# Notebook: a 70-residue minibinder against inorganic diphosphatase

The target is an inorganic diphosphatase from Bacillota.

Target sequence: MKSYLGKTVDIRIDRPIGSTHPKYPGLSYPVNYGYIPNVLGGDGEELDVYLLGVNEPVTEYKGKIIGIAHREDDVEDKLVAASVDLTFTKEHIEQAIRFQEKYYKTTVEVLK

Starting design: SPPSPEFAREVMRAIREGRPRESPDEIPIILHAAATADPEIRAEVEALVEEQRGRSPRMARTLEIALRGA

Folding the sequences together gives this model.
């Protein structure tokens, strides 16, 4: 995971900002959320990515990895991306991803 | 408003069948809300945790996460 920090990657968005689950609108995405296509982790799982600072729904985006959400009580960490010219504080990242991370013991590592 | 008990049971049935439609990230959001609102659903999720321990320890952990604070 740490090898991705500072890298620019192609992201496929499968949960656009503003989207909701059709049978449970309380499941909503306040940020674009997706994965890095064609890259599988050691277990054959796709690497999931929060995309921050893009405030319209998109289907794909080329972004820079600026952070890692480390889940202590899960087998899978999540990446955090933004446009190449944006940086975010640890606290801003934590706030932006809390909608989903609040269920886990998550610590955020930030580029720099 | 929480997920309906009907939808929560649909999610649990798909898990039991080994073909969940919702992601591992989405399952705790749905089932936590449903179990918090409905004690019968909470009991059903608790039973599914035990069923999954022998089949999919990863899914059992996901379901345990859903129950935290429910």
């Amino acid at each position: 995971m740490k090898s991705y920090l500072g890298k620019t990657v192609d992201i496929r968005i499968d949960r656009p900002i503003g989207s909701t689950h059709p049978k449970y609108p309380g499941l909503s995405y306040p940020v674009n959320y997706g994965y890095i296509p064609n890259v599988l982790g050691g277990d054959g799982e796709e690497l999931d990515v929060y995309l921050l600072g893009v405030n319209e729904p998109v289907t794909e985006y080329k972004g820079k990895i600026i952070g890692i959400a480390h889940r202590e009580d899960d087998v899978e960490d999540k990446l955090v991306a933004a446009s190449v010219d944006l940086t975010f504080t640890k606290e801003h990242i934590e706030q932006a991803i809390r909608f989903q991370e609040k269920y886990y013991k998550t610590t955020v590592e930030v580029l720099k | 408003s929480p997920p309906s008990p009907e939808f929560a049971r649909e999610v649990m049935r798909a898990i039991r069948e080994g073909r969940p439609r919702e992601s591992p990230d989405e399952i705790p959001i749905i089932l936590h809300a449903a179990a918090t609102a409905d004690p019968e659903i909470r009991a059903e999720v608790e039973a599914l945790v035990e069923e999954q321990r022998g089949r999919s320890p990863r899914m059992a952990r996901t379901l345990e996460i859903a129950l935290r604070g429910a």

The structures here are models, and every effect on binding is a computed estimate rather than a laboratory measurement.

## 1. Trial 1: Pro3, Glu22, Arg58 and Ile65

The starting design was the first current lead. Four substitutions were made together: Pro3 to Leu, Glu22 to His, Arg58 to Tyr and Ile65 to Leu. Pro3, in a loop, had rested on the target's Tyr24, and Glu22, in another loop, had hydrogen-bonded to the target's His21. On helix 4, Arg58 had lain against the target's Val75, and Ile65 against its Tyr103 and Tyr104.

The set was expected to hurt binding badly, so the lead stayed. The model gave no reliable placement, so no new contacts can be read. Replacing acidic Glu22 with His beside the target's His21 may have cost a polar partner, but the four changes cannot be separated.

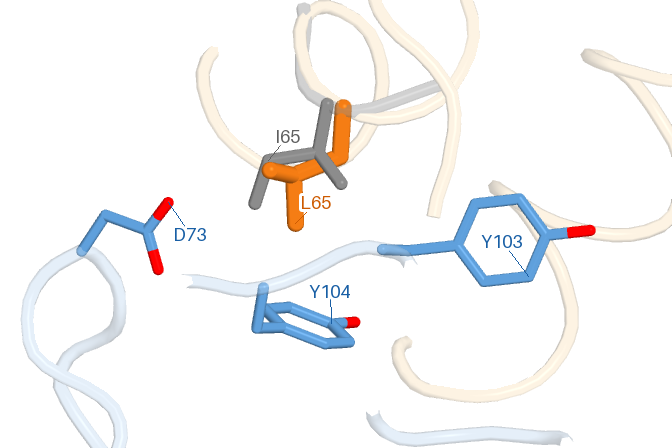
Ile65 to Leu, with the variant laid onto the earlier design's pose: old side chain gray, new one orange, and the target's Asp73, Tyr103 and Tyr104 blue. Here and below, any dashes link polar atoms that lie close in one sampled model; the text follows the consensus of the predictions, so the two can differ.

## 2. Trial 2: Glu10

Glu10 to Lys was a single substitution on helix 1. The glutamate had formed a salt bridge with the target's Lys23.

It was expected to make almost no difference, and the starting design remained the lead. Lys10 placed a positive charge near Lys23, which should be unfavorable, and Phe7 lost its contact with the target's Tyr24. Meanwhile, the binder's Ala70 gained contacts with the target's Lys102 and Tyr103. These gains may have offset the losses.

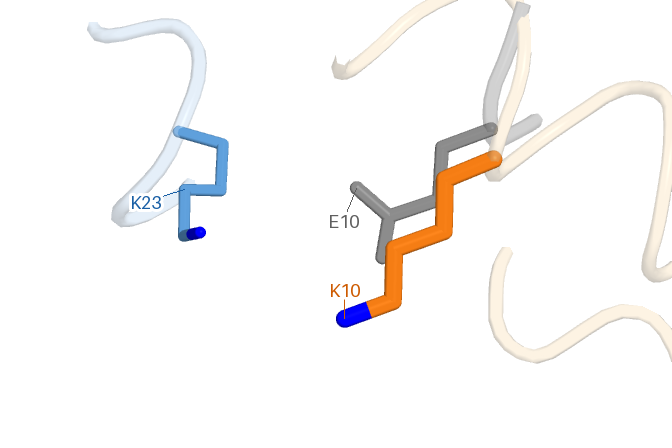
Glu10 to Lys, shown with the target's Lys23.

## 3. Trial 3: Asp25

On helix 2, Asp25 to Gln was tested alone. The aspartate had formed salt bridges with the target's Arg71 and Lys78, hydrogen-bonded to its Tyr33 and touched its Gln100. It also sat close to the target's Asp48, a like charge.

This was expected to hurt, and the lead was unchanged. Gln25 kept its contact with Gln100 and hydrogen-bonded to Arg71, but the link to Tyr33 and both salt bridges were gone. Having fewer polar partners probably mattered more than relief from Asp48.

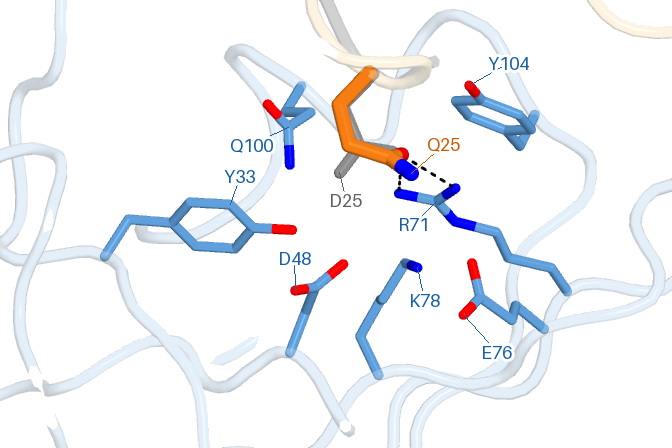
Asp25 to Gln, shown among the target's Tyr33, Asp48, Arg71, Glu76, Lys78, Gln100 and Tyr104.

## 4. Trial 4: Asp25 again

The same aspartate, with the same partners, was replaced by a smaller polar residue: Asp25 to Ser.

Binding was again expected to suffer, and the lead was kept. Ser25 hydrogen-bonded to the target's Arg71 and touched its Gln100, much as Gln had. A neutral hydroxyl could not replace the salt bridges, and the link to the target's Tyr33 was again missing, a likely reason for the loss.

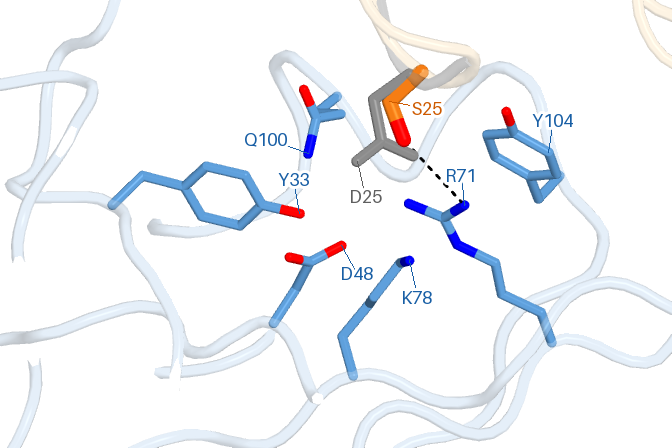
Asp25 to Ser, shown among the target's Tyr33, Asp48, Arg71, Lys78, Gln100 and Tyr104.

## 5. Trial 5: Ile65

Ile65 to Phe changed a helix 4 residue that had packed against the target's Tyr103 and Tyr104.

The substitution was expected to hurt, so the starting design still led. Phe65 kept Tyr104 but exchanged Tyr103 for the target's Asp73 and Asp74, while the binder's Pro28 moved into contact with Tyr103. The larger ring probably fitted less well, ending up beside acidic residues that offer a nonpolar group little.

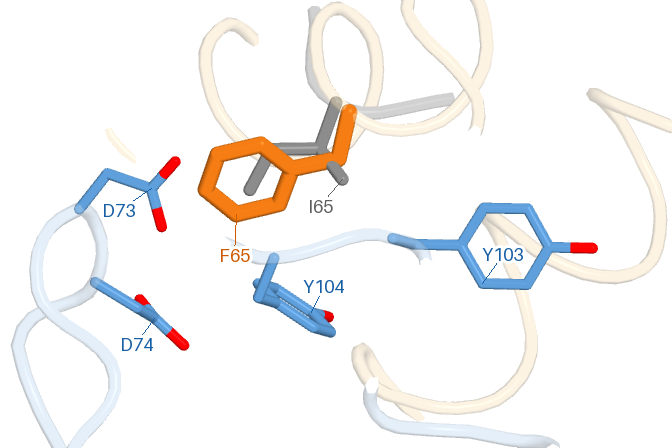
Ile65 to Phe, shown with the target's Asp73, Asp74, Tyr103 and Tyr104.

## 6. Trial 6: Ile15, Ala47, Glu50 and Pro57

Four substitutions were combined: Ile15 to Val on helix 1, Ala47 to Arg and Glu50 to Val on helix 3, and Pro57 to Ala on helix 4. None of the original residues had a steady contact with the target.

The set was expected to give a plain improvement and became the current lead. The new residues did not touch the target either, though Ala70 at the binder's end now met the target's Lys102 and Tyr103. Any benefit was therefore probably indirect, and the contacts do not show which substitution supplied it.

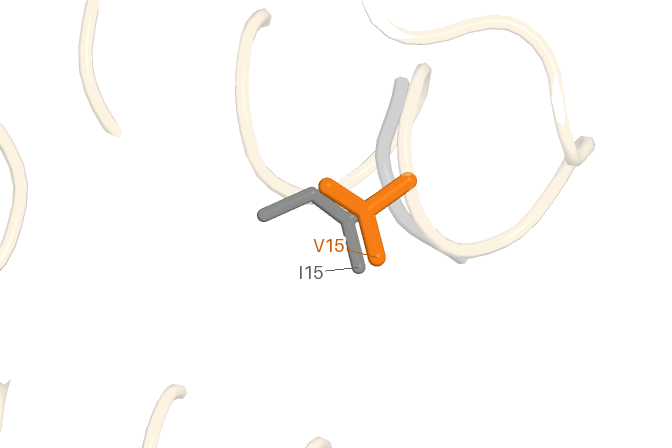
Ile15 to Val, at a site with no target residue close enough to be drawn.

## 7. Trial 7: Glu22, Ile29, His32 and Ala70

This set comprised Glu22 to Lys, Ile29 to Tyr, His32 to Tyr and Ala70 to Tyr. Glu22 had hydrogen-bonded to the target's His21. On helix 2, Ile29 had packed on the target's Leu27 and Tyr103, and His32 on Tyr103. Ala70, in the end loop, had touched Lys102 and Tyr103.

A large loss was expected, and the lead from Trial 6 stood. No dependable pose emerged. Three added tyrosines may simply have been too bulky for a surface already lined with the target's own aromatic rings, but no single change can be blamed.

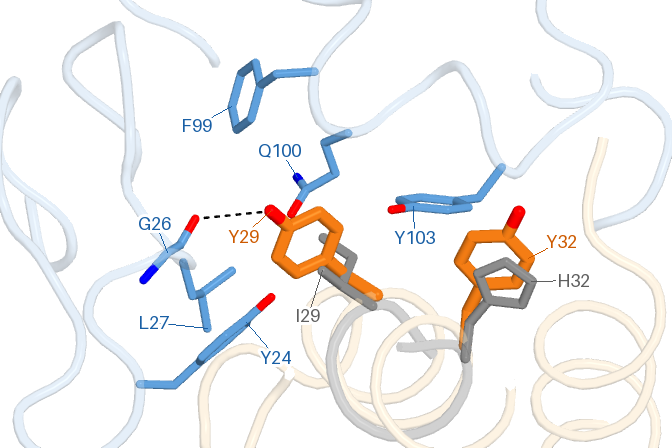
Ile29 to Tyr and His32 to Tyr, shown among the target's Tyr24, Gly26, Leu27, Phe99, Gln100 and Tyr103.

## 8. Trial 8: Gly69

Gly69 to Ala was made in the loop near the binder's end, where the glycine had only grazed the target's Tyr103.

It was expected to hurt, and the lead did not change. Ala69 had no steady contact. Next to it, Arg68 lost its hydrogen bond to the backbone of Tyr103, and Ala70 lost its contacts with the target's Lys102 and Tyr103. The added methyl group may have disturbed this short tail.

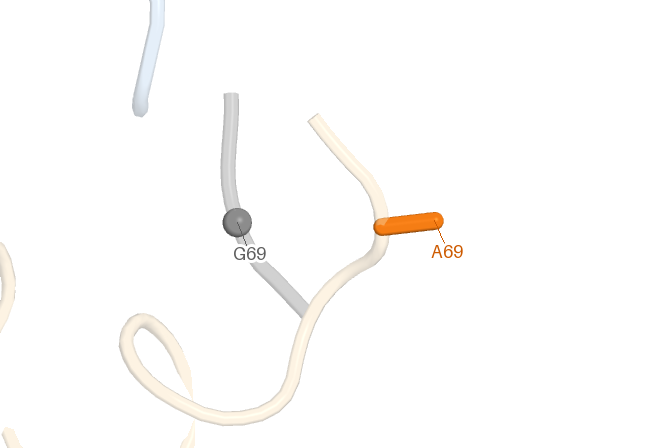
Gly69 to Ala, with the old binder laid onto the new pose and no target residue close enough to be drawn.

## 9. Trial 9: Ala14

Ala14 to Asp put an acidic side chain on helix 1, at a site that had not touched the target.

The result was expected to be worse binding, and the Trial 6 design remained in place. Asp14 made no target contact. Ala70 lost its contacts with the target's Lys102 and Tyr103, but that shift at the far end of the chain does not clearly explain the result.

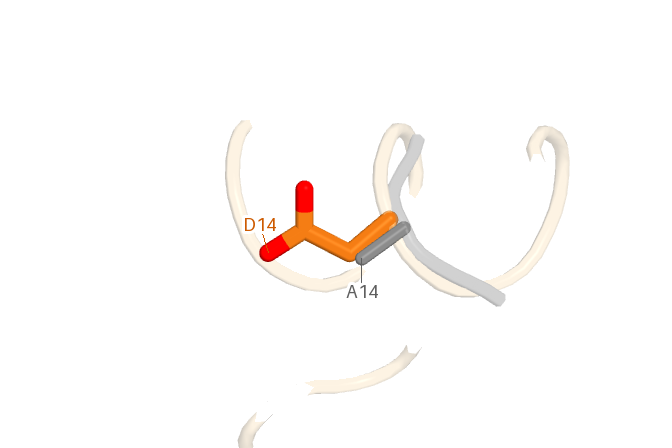
Ala14 to Asp, at a site with no target residue close enough to be drawn.

## 10. Trial 10: Pro28

Pro28 to Val was a lone substitution on helix 2. The proline had made only marginal contact with the target's Tyr104.

It was expected to help plainly, and the variant became the current lead. Val28 packed against the target's Tyr103. Asp25 exchanged its hydrogen bond to the target's Tyr33 for one to Tyr104, while Ala70 lost Lys102 and Tyr103. A nonpolar side chain against an aromatic ring is a reasonable explanation for the gain.

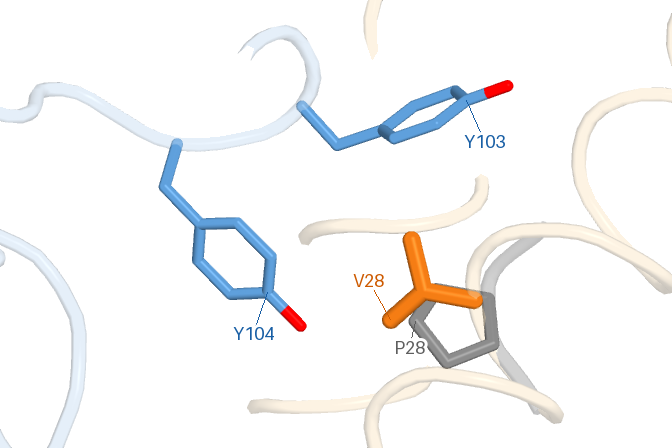
Pro28 to Val, shown with the target's Tyr103 and Tyr104.

## 11. Trial 11: Glu10, Pro24, Glu26 and Arg68

The four substitutions were Glu10 to Ser, Pro24 to Met, Glu26 to Arg and Arg68 to Ser. Glu10 had paired with the target's Lys23, and Arg68, in the end loop, with its Asp73. On helix 2, Pro24 had grazed Tyr104, while Glu26 had bridged to Arg15, hydrogen-bonded to Tyr29 and packed on Leu27.

Together they were expected to hurt severely, so the Trial 10 design stayed. Ser10, Met24 and Ser68 had no steady contacts. Arg26 touched the target's His21, Leu27 and Tyr29, but sat near Arg15. That meeting of positive charges may have contributed, though it was not isolated.

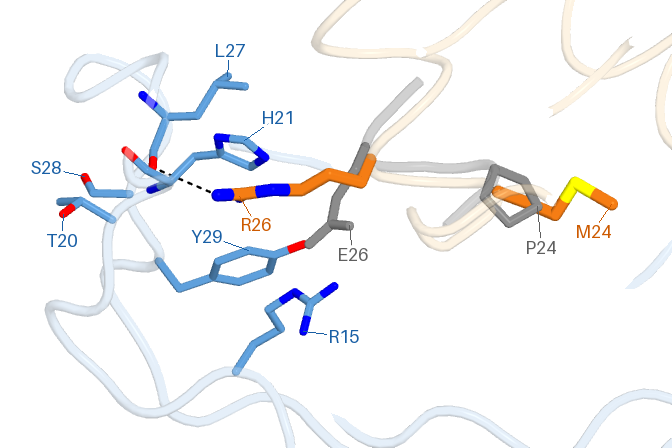
Glu26 to Arg and Pro24 to Met, shown among the target's Arg15, Thr20, His21, Leu27, Ser28 and Tyr29.

## 12. Trial 12: Glu10 alone

Glu10 to Asp kept the acidic charge on helix 1 but shortened the side chain that had bridged to the target's Lys23.

The change was expected to be neutral, and the lead was retained. Asp10 no longer reached the target steadily. With Lys also nearly neutral here, the salt bridge probably adds little.

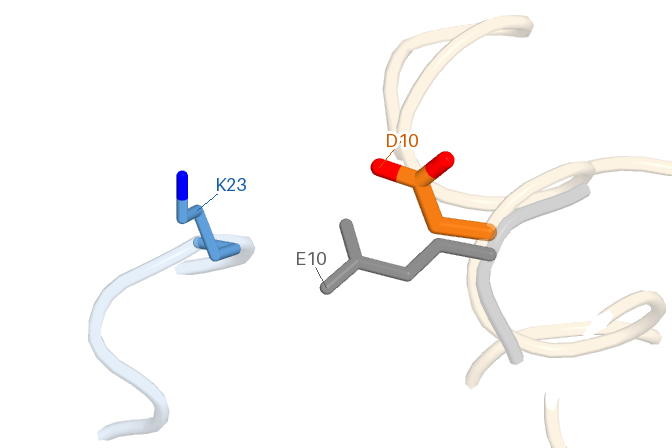
Glu10 to Asp, shown with the target's Lys23.

## 13. Trial 13: Pro2, Phe7, Asp25 and Glu26

Here Pro2 became Asp, Phe7 became Ile, Asp25 became Trp and Glu26 became Tyr. Pro2 had grazed the target's Tyr24, and Phe7 on helix 1 had packed on His21, Lys23 and Tyr24. Asp25 had bridged to Arg71 and Lys78, and Glu26 to Arg15.

The group was expected to hurt strongly, and the lead held. The model found no trustworthy pose. Two acidic residues facing positive target residues had been replaced by aromatic ones, a likely part of the problem.

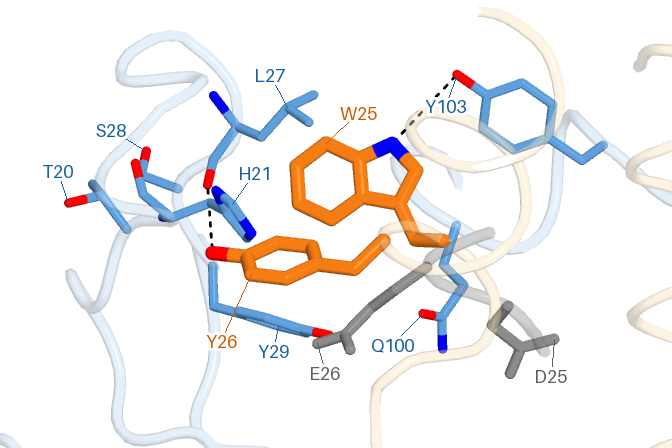
Asp25 to Trp and Glu26 to Tyr, shown among the target's Thr20, His21, Leu27, Ser28, Tyr29, Gln100 and Tyr103.

## 14. Trial 14: Ala57

Ala57 to Pro restored the starting residue on helix 4, where the alanine had no steady target contact.

Little change was expected, and the lead kept Ala57. Pro57 did not touch the target either, which fits the neutral result. In this background, at least, the choice between them seemed unimportant.

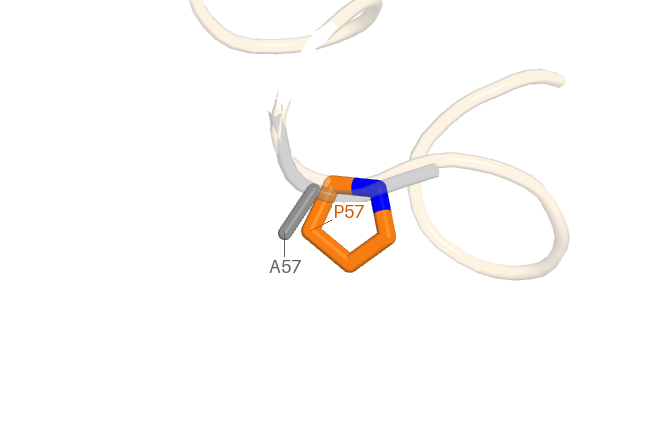
Ala57 to Pro, at a site with no target residue close enough to be drawn.

## 15. Trial 15: Asp25 to an amide

Asp25 to Asn removed the charge while nearly preserving the size. In the lead, Asp25 had bridged to the target's Arg71 and Lys78 and hydrogen-bonded to its Gln100 and Tyr104.

It was expected to leave binding about level, and the lead was not replaced. Asn25 hydrogen-bonded to the target's Tyr33, Arg71 and Tyr104 and still touched Gln100. This wider set of polar links may have compensated for the lost salt bridges, as Gln and Ser had not in the earlier background.

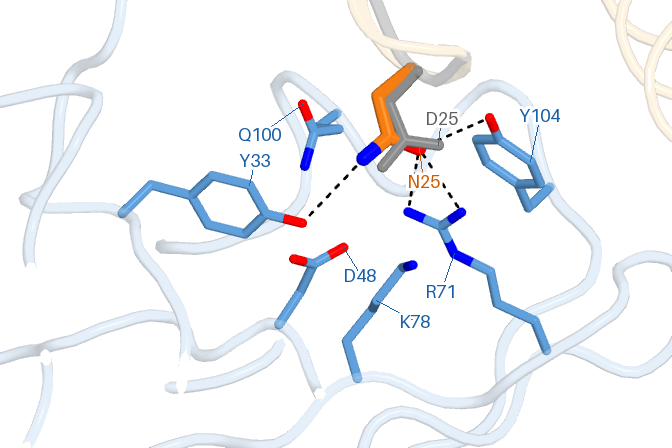
Asp25 to Asn, shown among the target's Tyr33, Asp48, Arg71, Lys78, Gln100 and Tyr104.

## 16. Trial 16: Pro3, Phe7, Glu26 and Arg68

The combination was Pro3 to Tyr, Phe7 to Trp, Glu26 to Ile and Arg68 to His. Pro3 and Phe7 had both packed on the target's Tyr24, while Glu26 and Arg68 had bridged to its Arg15 and Asp73.

A large loss was expected, leaving the lead as it was. Tyr3 and His68 had no steady contacts. Trp7 met the target's Tyr24 and Pro25, and Ile26 met His21, Tyr24 and Leu27. The loss of two salt bridges may have outweighed the added nonpolar contact, but the shares are unknown.

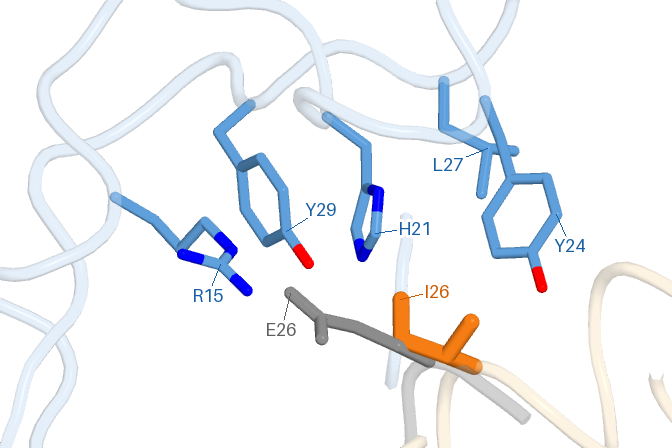
Glu26 to Ile, shown among the target's Arg15, His21, Tyr24, Leu27 and Tyr29.

## 17. Trial 17: Pro3, Phe7, Glu10 and Arg61

Pro3 to Lys, Phe7 to Glu, Glu10 to Arg and Arg61 to Trp were tested together. Pro3 and Phe7 had packed on the target's Tyr24, Glu10 had paired with Lys23, and Arg61 on helix 4 had hydrogen-bonded to the backbone of Asp73.

The set was expected to hurt badly, and the lead remained. Lys3 and Arg10 lacked steady contacts. Glu7 still touched Lys23 and Tyr24 but lost His21, while Trp61 kept its hydrogen bond and packed on Asp73. Losing the aromatic ring at position 7 may have mattered, though it was not tested alone.

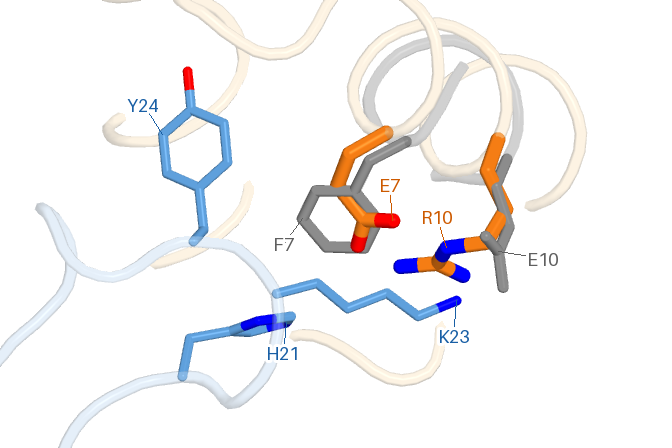
Phe7 to Glu and Glu10 to Arg, shown with the target's His21, Lys23 and Tyr24.

## 18. Trial 18: Gly69 again

Gly69 to Asn returned to the end loop, where the glycine had no steady contact in this lead.

Binding was expected to stay about the same, and the lead was kept. Asn69 made no steady contact either, consistent with a neutral result. The contacts do not explain why Ala had fared worse in the earlier background.

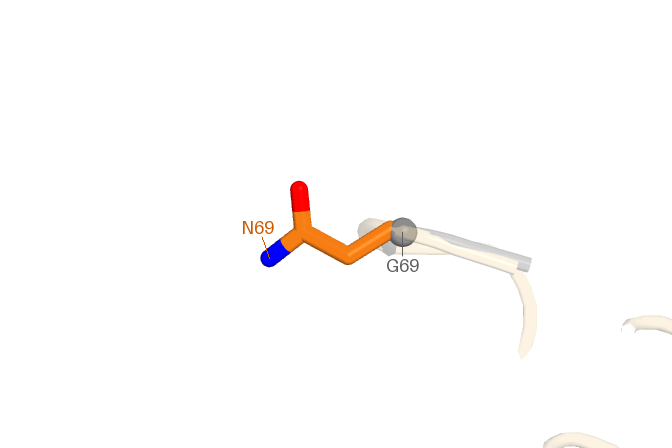
Gly69 to Asn, at a site with no target residue close enough to be drawn.

## 19. Trial 19: Pro2, Glu22, Asp25 and His32

The substitutions were Pro2 to Leu, Glu22 to Val, Asp25 to Leu and His32 to Val. Pro2 had grazed the target's Tyr24, Glu22 had hydrogen-bonded to His21, Asp25 had bridged to Arg71 and Lys78, and His32 had packed on Tyr103.

They were expected to hurt greatly, and the lead was unchanged. No reliable pose was obtained. Nonpolar residues at 22 and 25 could not replace the polar links, a probable contributor.

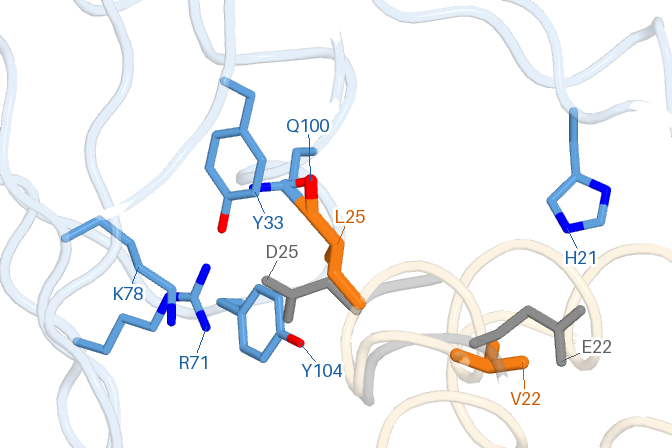
Asp25 to Leu and Glu22 to Val, shown among the target's His21, Tyr33, Arg71, Lys78, Gln100 and Tyr104.

## The overall best

The best design was the Trial 10 lead, carrying Ile15 to Val, Pro28 to Val, Ala47 to Arg, Glu50 to Val and Pro57 to Ala. It was predicted to be far better than the starting design.

Final design: SPPSPEFAREVMRAVREGRPRESPDEIVIILHAAATADPEIRAEVERLVVEQRGRSARMARTLEIALRGA

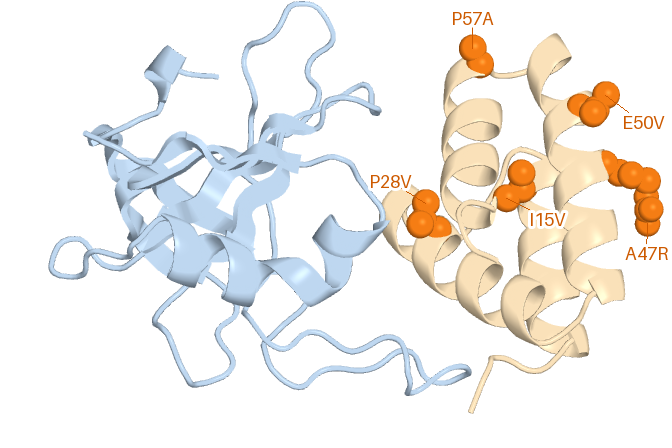
The whole final complex, with the target pale blue, the binder pale orange and the side chains that differ from the start as orange spheres.

## What this target wants from a binder

The predictions favor a helix 2 that combines polar and nonpolar contacts. Position 25 needs a compact polar side chain with several partners around the target's Arg71: Asp served well and Asn about equally, while Gln and Ser fell short in the earlier background. Position 28 favors Val over Pro, against the target's Tyr103. At position 65, on helix 4, Ile is preferred to Phe; Leu was never tested alone.

In the final model, Phe7 covers the target's His21, Lys23 and Tyr24, Ile29 packs on Leu27 and Tyr103, Glu26 pairs with Arg15, and Arg68 pairs with Asp73. Keeping these is prudent, but they were changed only in groups, so their individual worth is unproven. Position 10 is tolerant: Lys and Asp were both nearly neutral.

Replacing several contact residues at once is best avoided, since every such set was predicted to do much worse. Sites away from the interface still deserve attention: one set there helped, while Asp at position 14 hurt.